A tyrosine in a loop of the target is the landmark of this binding site, lying beside a hydrophobic patch fringed with charged residues. The target is an antitoxin Xre/MbcA/ParS-like toxin-binding domain-containing protein from Cytophagales, possibly just one domain of it, and its partner is a 66-residue minibinder. All structures and effects on binding here are computed, not measured.

Target sequence: MATISQPPAQGSSPASARRRVTQPAGPAKTAYQPQRATSFAIIEQAQKGVPTQQVDQLAELLGISFKEMAIVLQVAERTLHRFRSEGQLDQQTSERLLLLENLTAHGLLVFDGRAEALADWLRYPLRELKGQAPLQWLNTISGFSLVDDVLTRIEYGVYS

Starting binder: QEQSAEEMFEQAEKYFKEFMKTKDPAAAEELAAVVEKFKDRRKDNEFDWSLYGRMLKMLRRVERAQ

Here is the predicted structure of the unmutated complex.
Amino acid sequence: MATISQPPAQGSSPASARRRVTQPAGPAKTAYQPQRATSFAIIEQAQKGVPTQQVDQLAELLGISFKEMAIVLQVAERTLHRFRSEGQLDQQTSERLLLLENLTAHGLLVFDGRAEALADWLRYPLRELKGQAPLQWLNTISGFSLVDDVLTRIEYGVYS
Amino acid sequence: QEQSAEEMFEQAEKYFKEFMKTKDPAAAEELAAVVEKFKDRRKDNEFDWSLYGRMLKMLRRVERAQ
């Protein structure tokens, strides 16, 4: 009778929670740490194509959804799903991901490596962004520079 | 919210300097408390992200020195 002590509680349905089960992380164990890069490096990496796995790593770090990431990358969600099965992004999508990664590295520097603070900032409406959150401006290429300029002002300018 | 953001930052700086001078754990705890109280102002319409970032850097230096 000992083996029966707790099975029934889960026999009903804890398993139905599998829709959100965090599966084993698999072999990608290296801690993802976005790095700032020169424009030359971004161009070169985009031309090679970026592994689609980096999309998921960056989305997790920033607390943004698959849908939000598709908007930032300016691709349909079905296209982003296809890139996952192929394992590699095309050149244009790679470049947008690398711009987001570069922006993320800057934001982590500003917030002392605290990804939660950067994630909160990305969703915080700012007057200097016309009352919109930084994330809302990242659907355009110029938006990356715009948001990065705000990070620079946070880093160096407002207090002094 | 009785204090301005600048006053809270000055308070954080005071506890930071006190900890760096004395290594008193109480100063480190007070700094952390000010930073958490400041963080709660993110609910307001105008949160000073620059002062917050600077507070986080002070907090990290204290944490590393403990």

At the start, the backbone of the binder's loop at Asp44, Asn45 and Phe47 hydrogen-bonds to that tyrosine, Tyr124. From binder helix 3, Trp49 rests against target Phe111, Asp120, Trp121, Tyr124 and Ile154. Each round makes a substitution in the incumbent, the best design so far, and is judged against it.

Problem: What does p.Arg54Met, in binder helix 3, do to predicted binding?

Solution: Predicted binding is reduced, and the starting design remains the incumbent. Arg54 has no lasting contact with the target, and methionine only grazes target Tyr159. These contacts do not explain the loss.

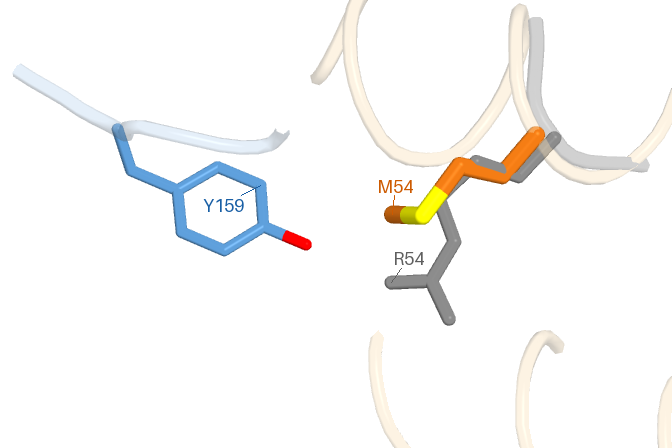
The p.Arg54Met substitution near target Tyr159, with the old side chain in gray, the new one in orange and the target in blue. These views use one predicted model apiece and draw its polar contacts as dashes; the text goes by what most predictions agree on, which may be fewer bonds.

Problem: How does p.Leu56Tyr, further along helix 3, fare?

Solution: It underperforms in silico by a wide margin and is discarded. Leucine lies against target Phe111 and Arg114, whereas the tyrosine variant cannot be placed reliably on the target. The larger ring may not fit, although an uncertain structure cannot establish that.

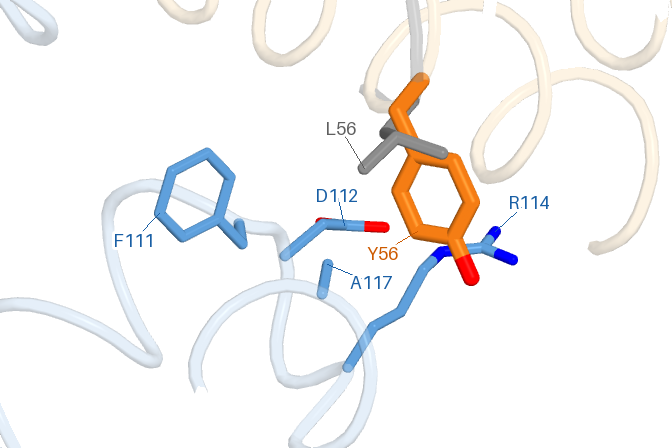
The p.Leu56Tyr variant laid onto the earlier design's pose, with target Phe111, Asp112, Arg114 and Ala117.

Problem: What follows from p.Arg60Val in the same helix?

Solution: Predicted binding is greatly reduced, so the incumbent stands. Arginine forms a salt bridge with target Asp112. Valine touches Asp112 and target Arg114 but has no charge to pair, and binder Lys57 loses its hydrogen bond to the backbone of target Leu109. A branched, nonpolar group may sit poorly against these charges, with no new polar contact to compensate.

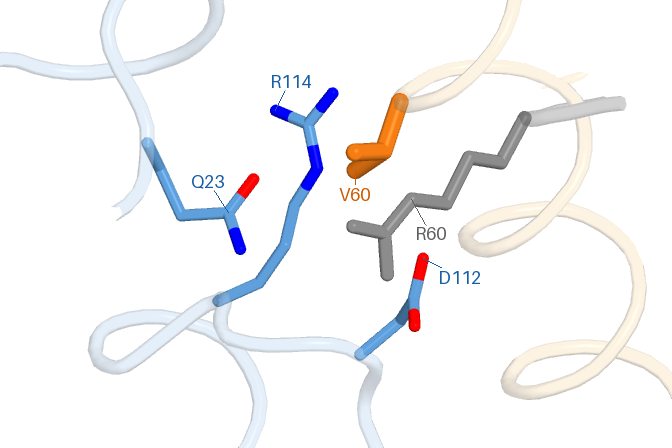
The p.Arg60Val substitution with target Gln23, Asp112 and Arg114.

Problem: How does p.Gly53Ala, also in helix 3, compare with the incumbent?

Solution: It outperforms the starting design in silico and becomes the incumbent. Glycine hardly reaches target Val110 and Phe111, while alanine's methyl group settles against the Phe111 ring. The gain plausibly comes from filling a small hydrophobic gap, perhaps helped by alanine's greater preference for helices.

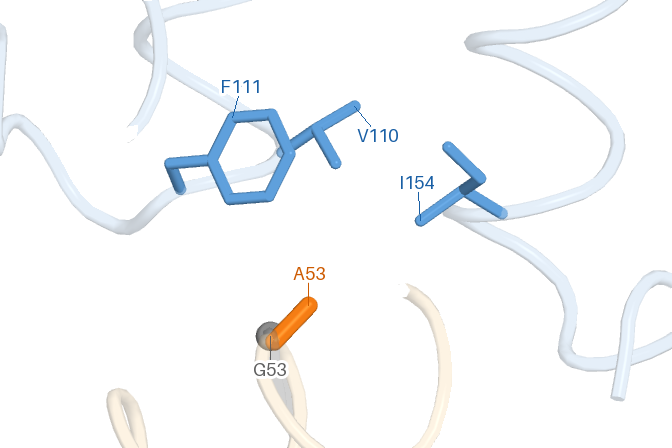
The p.Gly53Ala substitution with target Val110, Phe111 and Ile154.

Problem: What is the effect of p.Leu56Gln in helix 3?

Solution: Predicted binding is sharply reduced, and leucine stays. Glutamine keeps leucine's contact with target Arg114 and adds a hydrogen bond to it, while the backbone of binder Arg42 gains one to target Tyr124. Extra hydrogen bonds evidently do not guarantee a gain, and leucine's nonpolar shape may matter more here.

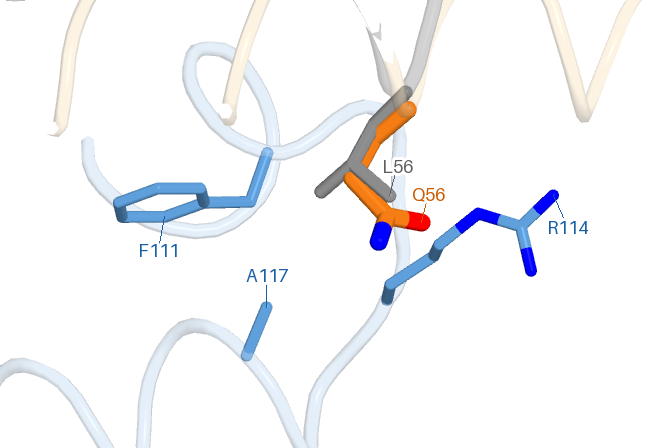
The p.Leu56Gln substitution beside target Phe111, Arg114 and Ala117.

Problem: How does p.Ser50Thr, early in helix 3, perform?

Solution: Predicted binding is essentially unchanged, and the incumbent keeps serine. Its hydrogen bond to the backbone of target Ile154 gives way to threonine's contact with target Gly157, and binder Lys57 stops leaning on target Asp112. The serine bond appears to be replaceable.

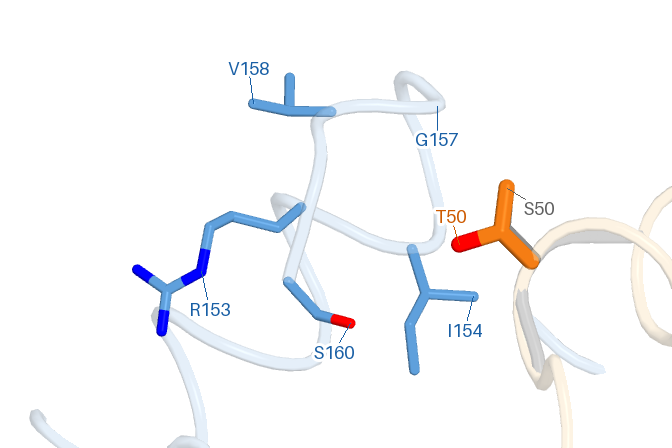
The p.Ser50Thr substitution with target Arg153, Ile154, Gly157, Val158 and Ser160.

Problem: What happens with p.Glu63Arg, near the end of helix 3?

Solution: The variant underperforms in silico and is set aside. Glutamate makes a salt bridge with target Arg114, whereas arginine finds no stable contact. Reversing the charge removes an attraction and may add repulsion.

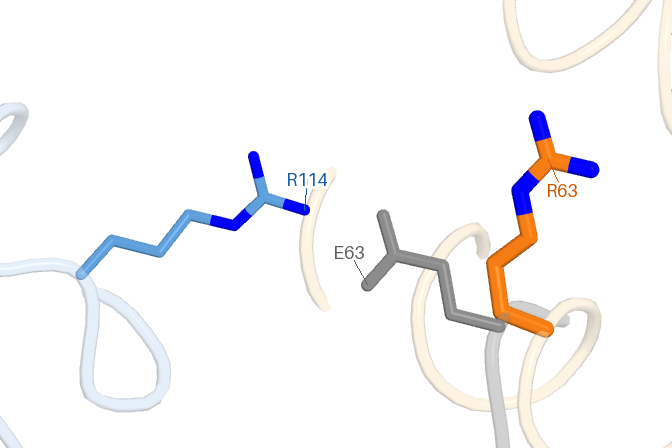
The p.Glu63Arg substitution with target Arg114.

Problem: What does p.Glu63Met do at the same position?

Solution: Predicted binding is again reduced, so glutamate stays. Methionine also gives up the salt bridge to target Arg114 without settling against anything else. Since neutral and positive replacements both fall short, the missing negative charge is the likeliest shared cause.

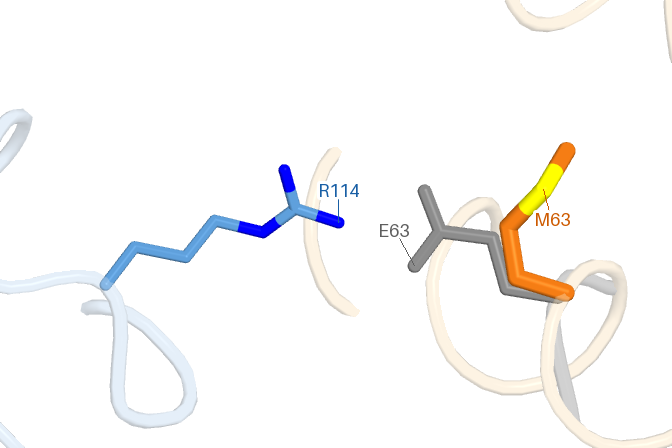
The p.Glu63Met substitution with target Arg114.

Problem: How does the design respond to p.Leu56Trp in helix 3?

Solution: It underperforms heavily in silico, and the substitution is dropped. Tryptophan lies against target Arg114 just as leucine does, so the contacts alone give no explanation. Together with tyrosine and glutamine, it suggests a position suited to a medium-sized aliphatic side chain.

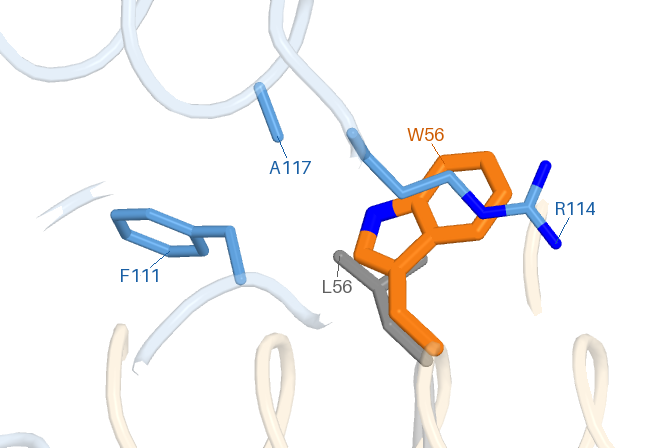
The p.Leu56Trp substitution beside target Phe111, Arg114 and Ala117.

Problem: What comes of p.Arg42Met in binder helix 2?

Solution: Predicted binding is improved, and Met42 joins Ala53 in the incumbent. Arginine's salt bridge with target Asp120 disappears, but methionine nestles against Asp120 and target Tyr124, and its backbone hydrogen-bonds to the tyrosine. Close packing by a flexible, nonpolar chain seems to be worth more here than the charge pair.

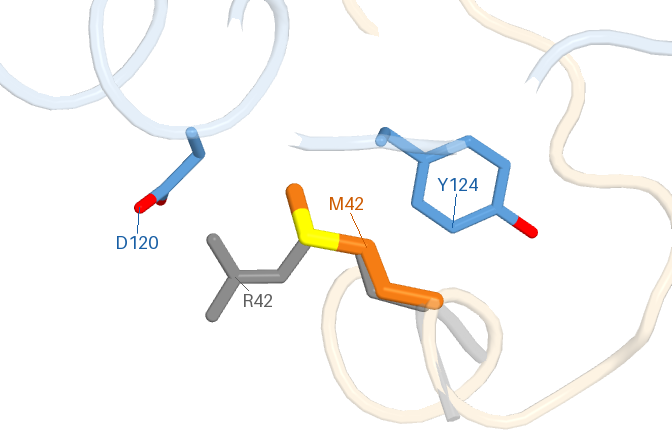
The p.Arg42Met substitution with target Asp120 and Tyr124.

Problem: How does p.Glu46Gly, in the loop before helix 3, fare?

Solution: It performs about as well as the incumbent in silico and is not adopted. Glutamate's salt bridge to target Arg127 is lost, while the glycine backbone forms a hydrogen bond to target Tyr124. The two changes may roughly cancel.

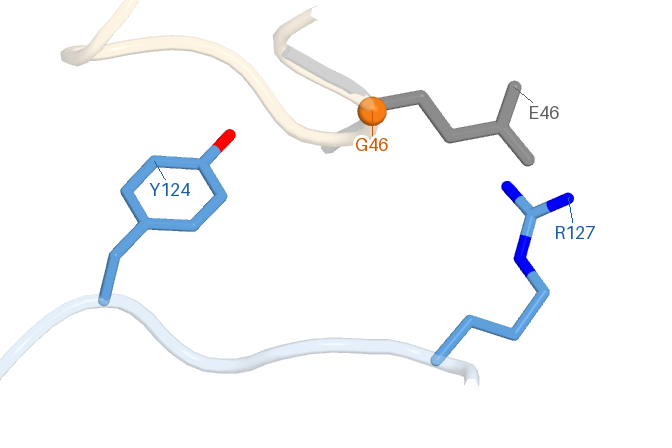
The p.Glu46Gly substitution with target Tyr124 and Arg127.

Problem: What is the outcome of p.Arg60Gly in helix 3?

Solution: This variant outperforms the incumbent in silico and replaces it. Arg60 forms a salt bridge with target Asp112 and hydrogen-bonds to its backbone, but also sits near the like charge of target Arg114. Glycine scarcely meets either residue. Binder Arg64 now pairs with Asp112, and binder Lys57 gains a hydrogen bond to the backbone of target Leu109.

Removing the side chain may relieve repulsion while another arginine takes over the bridge. Valine brought no such replacement and lost the Lys57 bond, which could explain the contrast, although it was tried in an earlier incumbent.

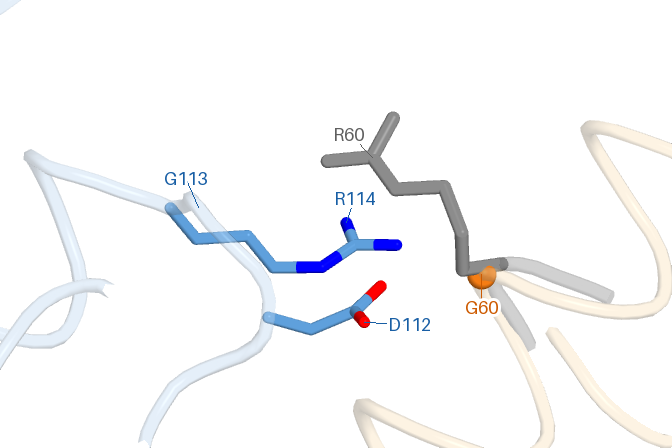
The p.Arg60Gly substitution with target Asp112, Gly113 and Arg114.

Problem: What does p.Glu46Tyr do in the binder's loop?

Solution: Predicted binding is reduced, and glutamate is retained. In place of the salt bridge to target Arg127, tyrosine lies against target Glu128, Arg153 and Ile154, with its backbone hydrogen-bonded to Glu128. Binder Lys39 gains a salt bridge to target Asp120, and binder Asp44 and Asn45 engage Arg127.

However, binder Met42 leaves Asp120, and the backbones of Asp44 and Phe47 lose their bonds to target Tyr124. Since glycine is tolerated here, this rearrangement is a likelier cause than the lost salt bridge alone.

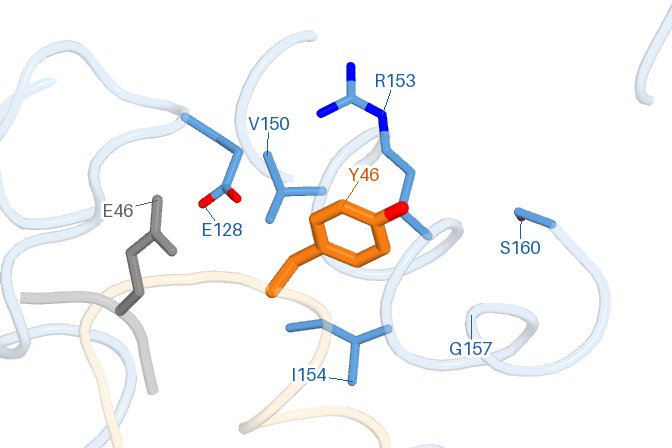
The p.Glu46Tyr substitution, with the old binder laid onto the new pose near target Glu128, Arg153 and Ile154.

Problem: How does p.Lys39Ile, in helix 2, compare?

Solution: Predicted binding is about unchanged, leaving the incumbent in place. Lysine only brushes target Glu116 and Asp120. With isoleucine the binder shifts, so that Ile39 meets target Val21, binder Glu36 hydrogen-bonds to target Thr22, and binder Tyr52 rests on target Ala117. These new contacts bring no clear net benefit.

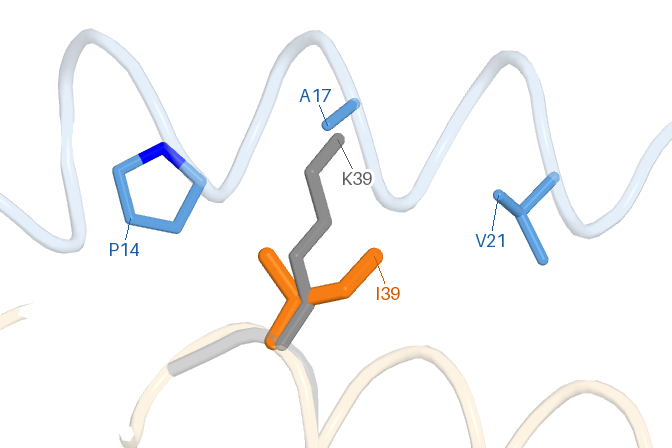
The p.Lys39Ile substitution, with the old binder laid onto the new pose near target Pro14, Ala17 and Val21.

Problem: What results from p.Leu59Phe in helix 3?

Solution: The variant is roughly level with the incumbent in silico and is not carried forward. Both side chains merely skim target Arg114, although the binder moves and its Ser50 comes to rest against target Ile154. Position 59 seems too peripheral for the ring to matter.

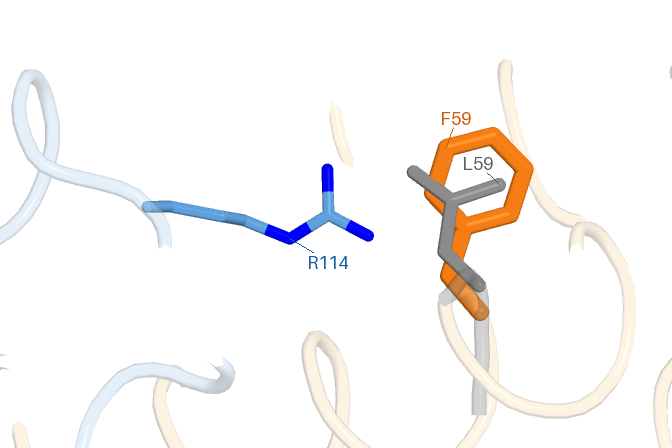
The p.Leu59Phe substitution with target Arg114.

Problem: How does p.Ala53Val perform in the same helix?

Solution: Predicted binding is effectively unchanged, so alanine remains. Valine extends the contact from target Phe111 to Val110 and Ile154, and binder Lys57 gains a hydrogen bond to the Val110 backbone. Meanwhile binder Leu56 loses touch with Phe111, so the extra bulk may simply redistribute the packing.

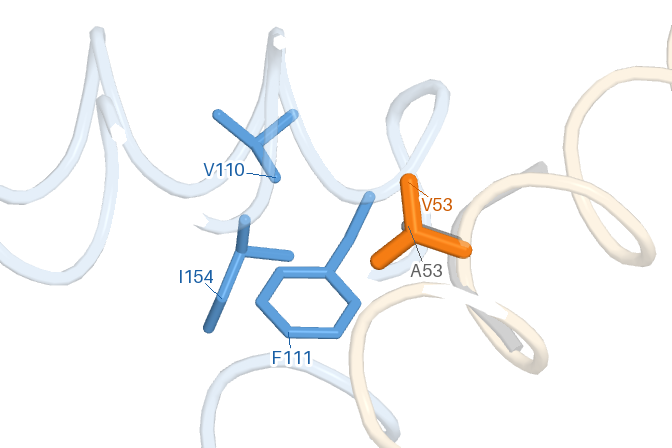
The p.Ala53Val substitution with target Val110, Phe111 and Ile154.

Problem: What is the effect of p.Ser50Lys, early in helix 3?

Solution: The design holds about even in silico, and serine is kept. Lysine trades the hydrogen bond to the backbone of target Ile154 for bonds to target Ser160 and the backbone of Gly157. Its long side chain appears to find comparable partners nearer the target's C-terminus.

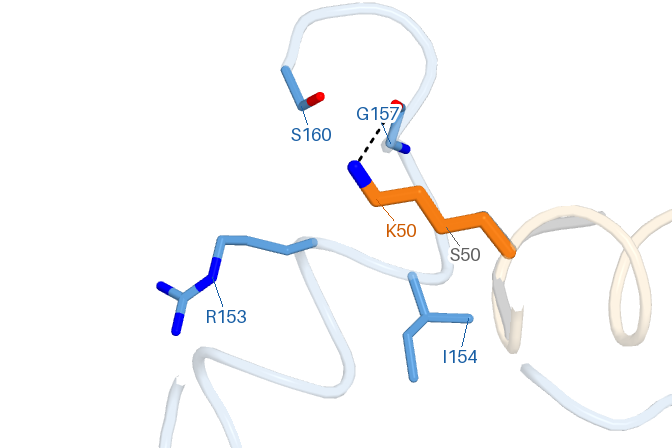
The p.Ser50Lys substitution with target Arg153, Ile154, Gly157 and Ser160.

Problem: What happens with p.Ser50Asp at that position?

Solution: It underperforms in silico and is rejected. Aspartate touches target Ile154 but lacks serine's hydrogen bond, and binder Glu46 loses its salt bridge to target Arg127. Threonine and lysine give up the same hydrogen bond without evident cost, so the negative charge or the disturbed loop is more probably responsible.

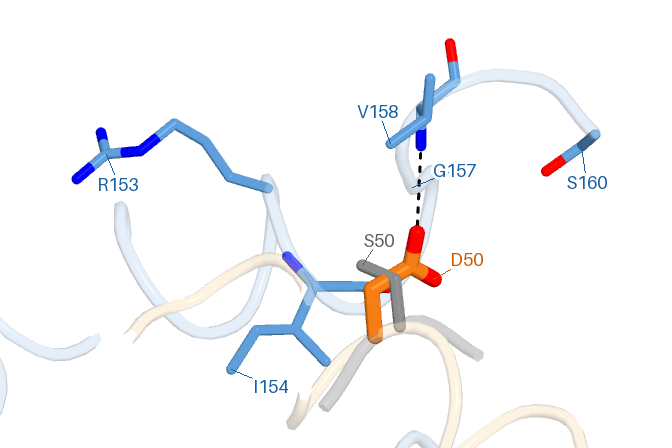
The p.Ser50Asp substitution with target Arg153, Ile154, Gly157, Val158 and Ser160.

The best design overall carries p.Arg42Met/p.Gly53Ala/p.Arg60Gly. It far outperforms the starting binder in silico, and its interface is predicted with confidence.

Final binder: QEQSAEEMFEQAEKYFKEFMKTKDPAAAEELAAVVEKFKDRMKDNEFDWSLYARMLKMLGRVERAQ

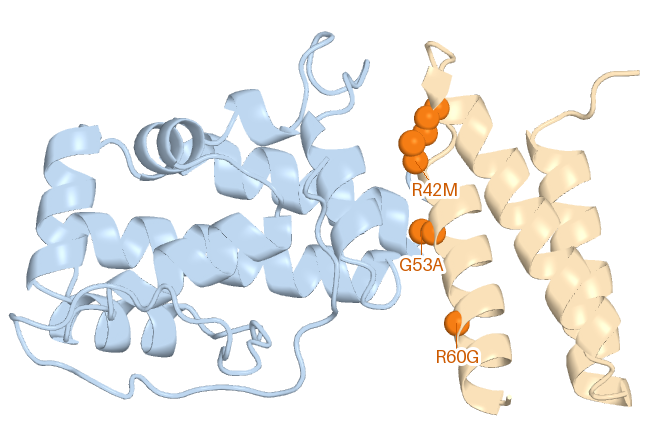
The whole final complex, with the target in pale blue, the binder in pale orange and the side chains that differ from the start as orange spheres.

The predictions favor a binder that covers the target's hydrophobic patch around Phe111 with closely fitting side chains. Binder Trp49, never varied here, spans that patch. Position 53 prefers alanine or valine to glycine, and position 56 strongly prefers leucine to large aromatics or glutamine. Around target Tyr124, the favored arrangement is methionine at binder position 42, with backbone hydrogen bonds from positions 42, 44 and 47.

At the charged rim, the predictions favor binder Glu63 opposite target Arg114, and glycine at position 60, with binder Lys57 and Arg64 engaging target Asp112. Binder position 50 accepts serine, threonine or lysine. The choices to avoid in the binder are aspartate at 50, methionine at 54, valine at 60, loss of the negative charge at 63, and a bulky residue at 46 that draws the loop away from target Tyr124.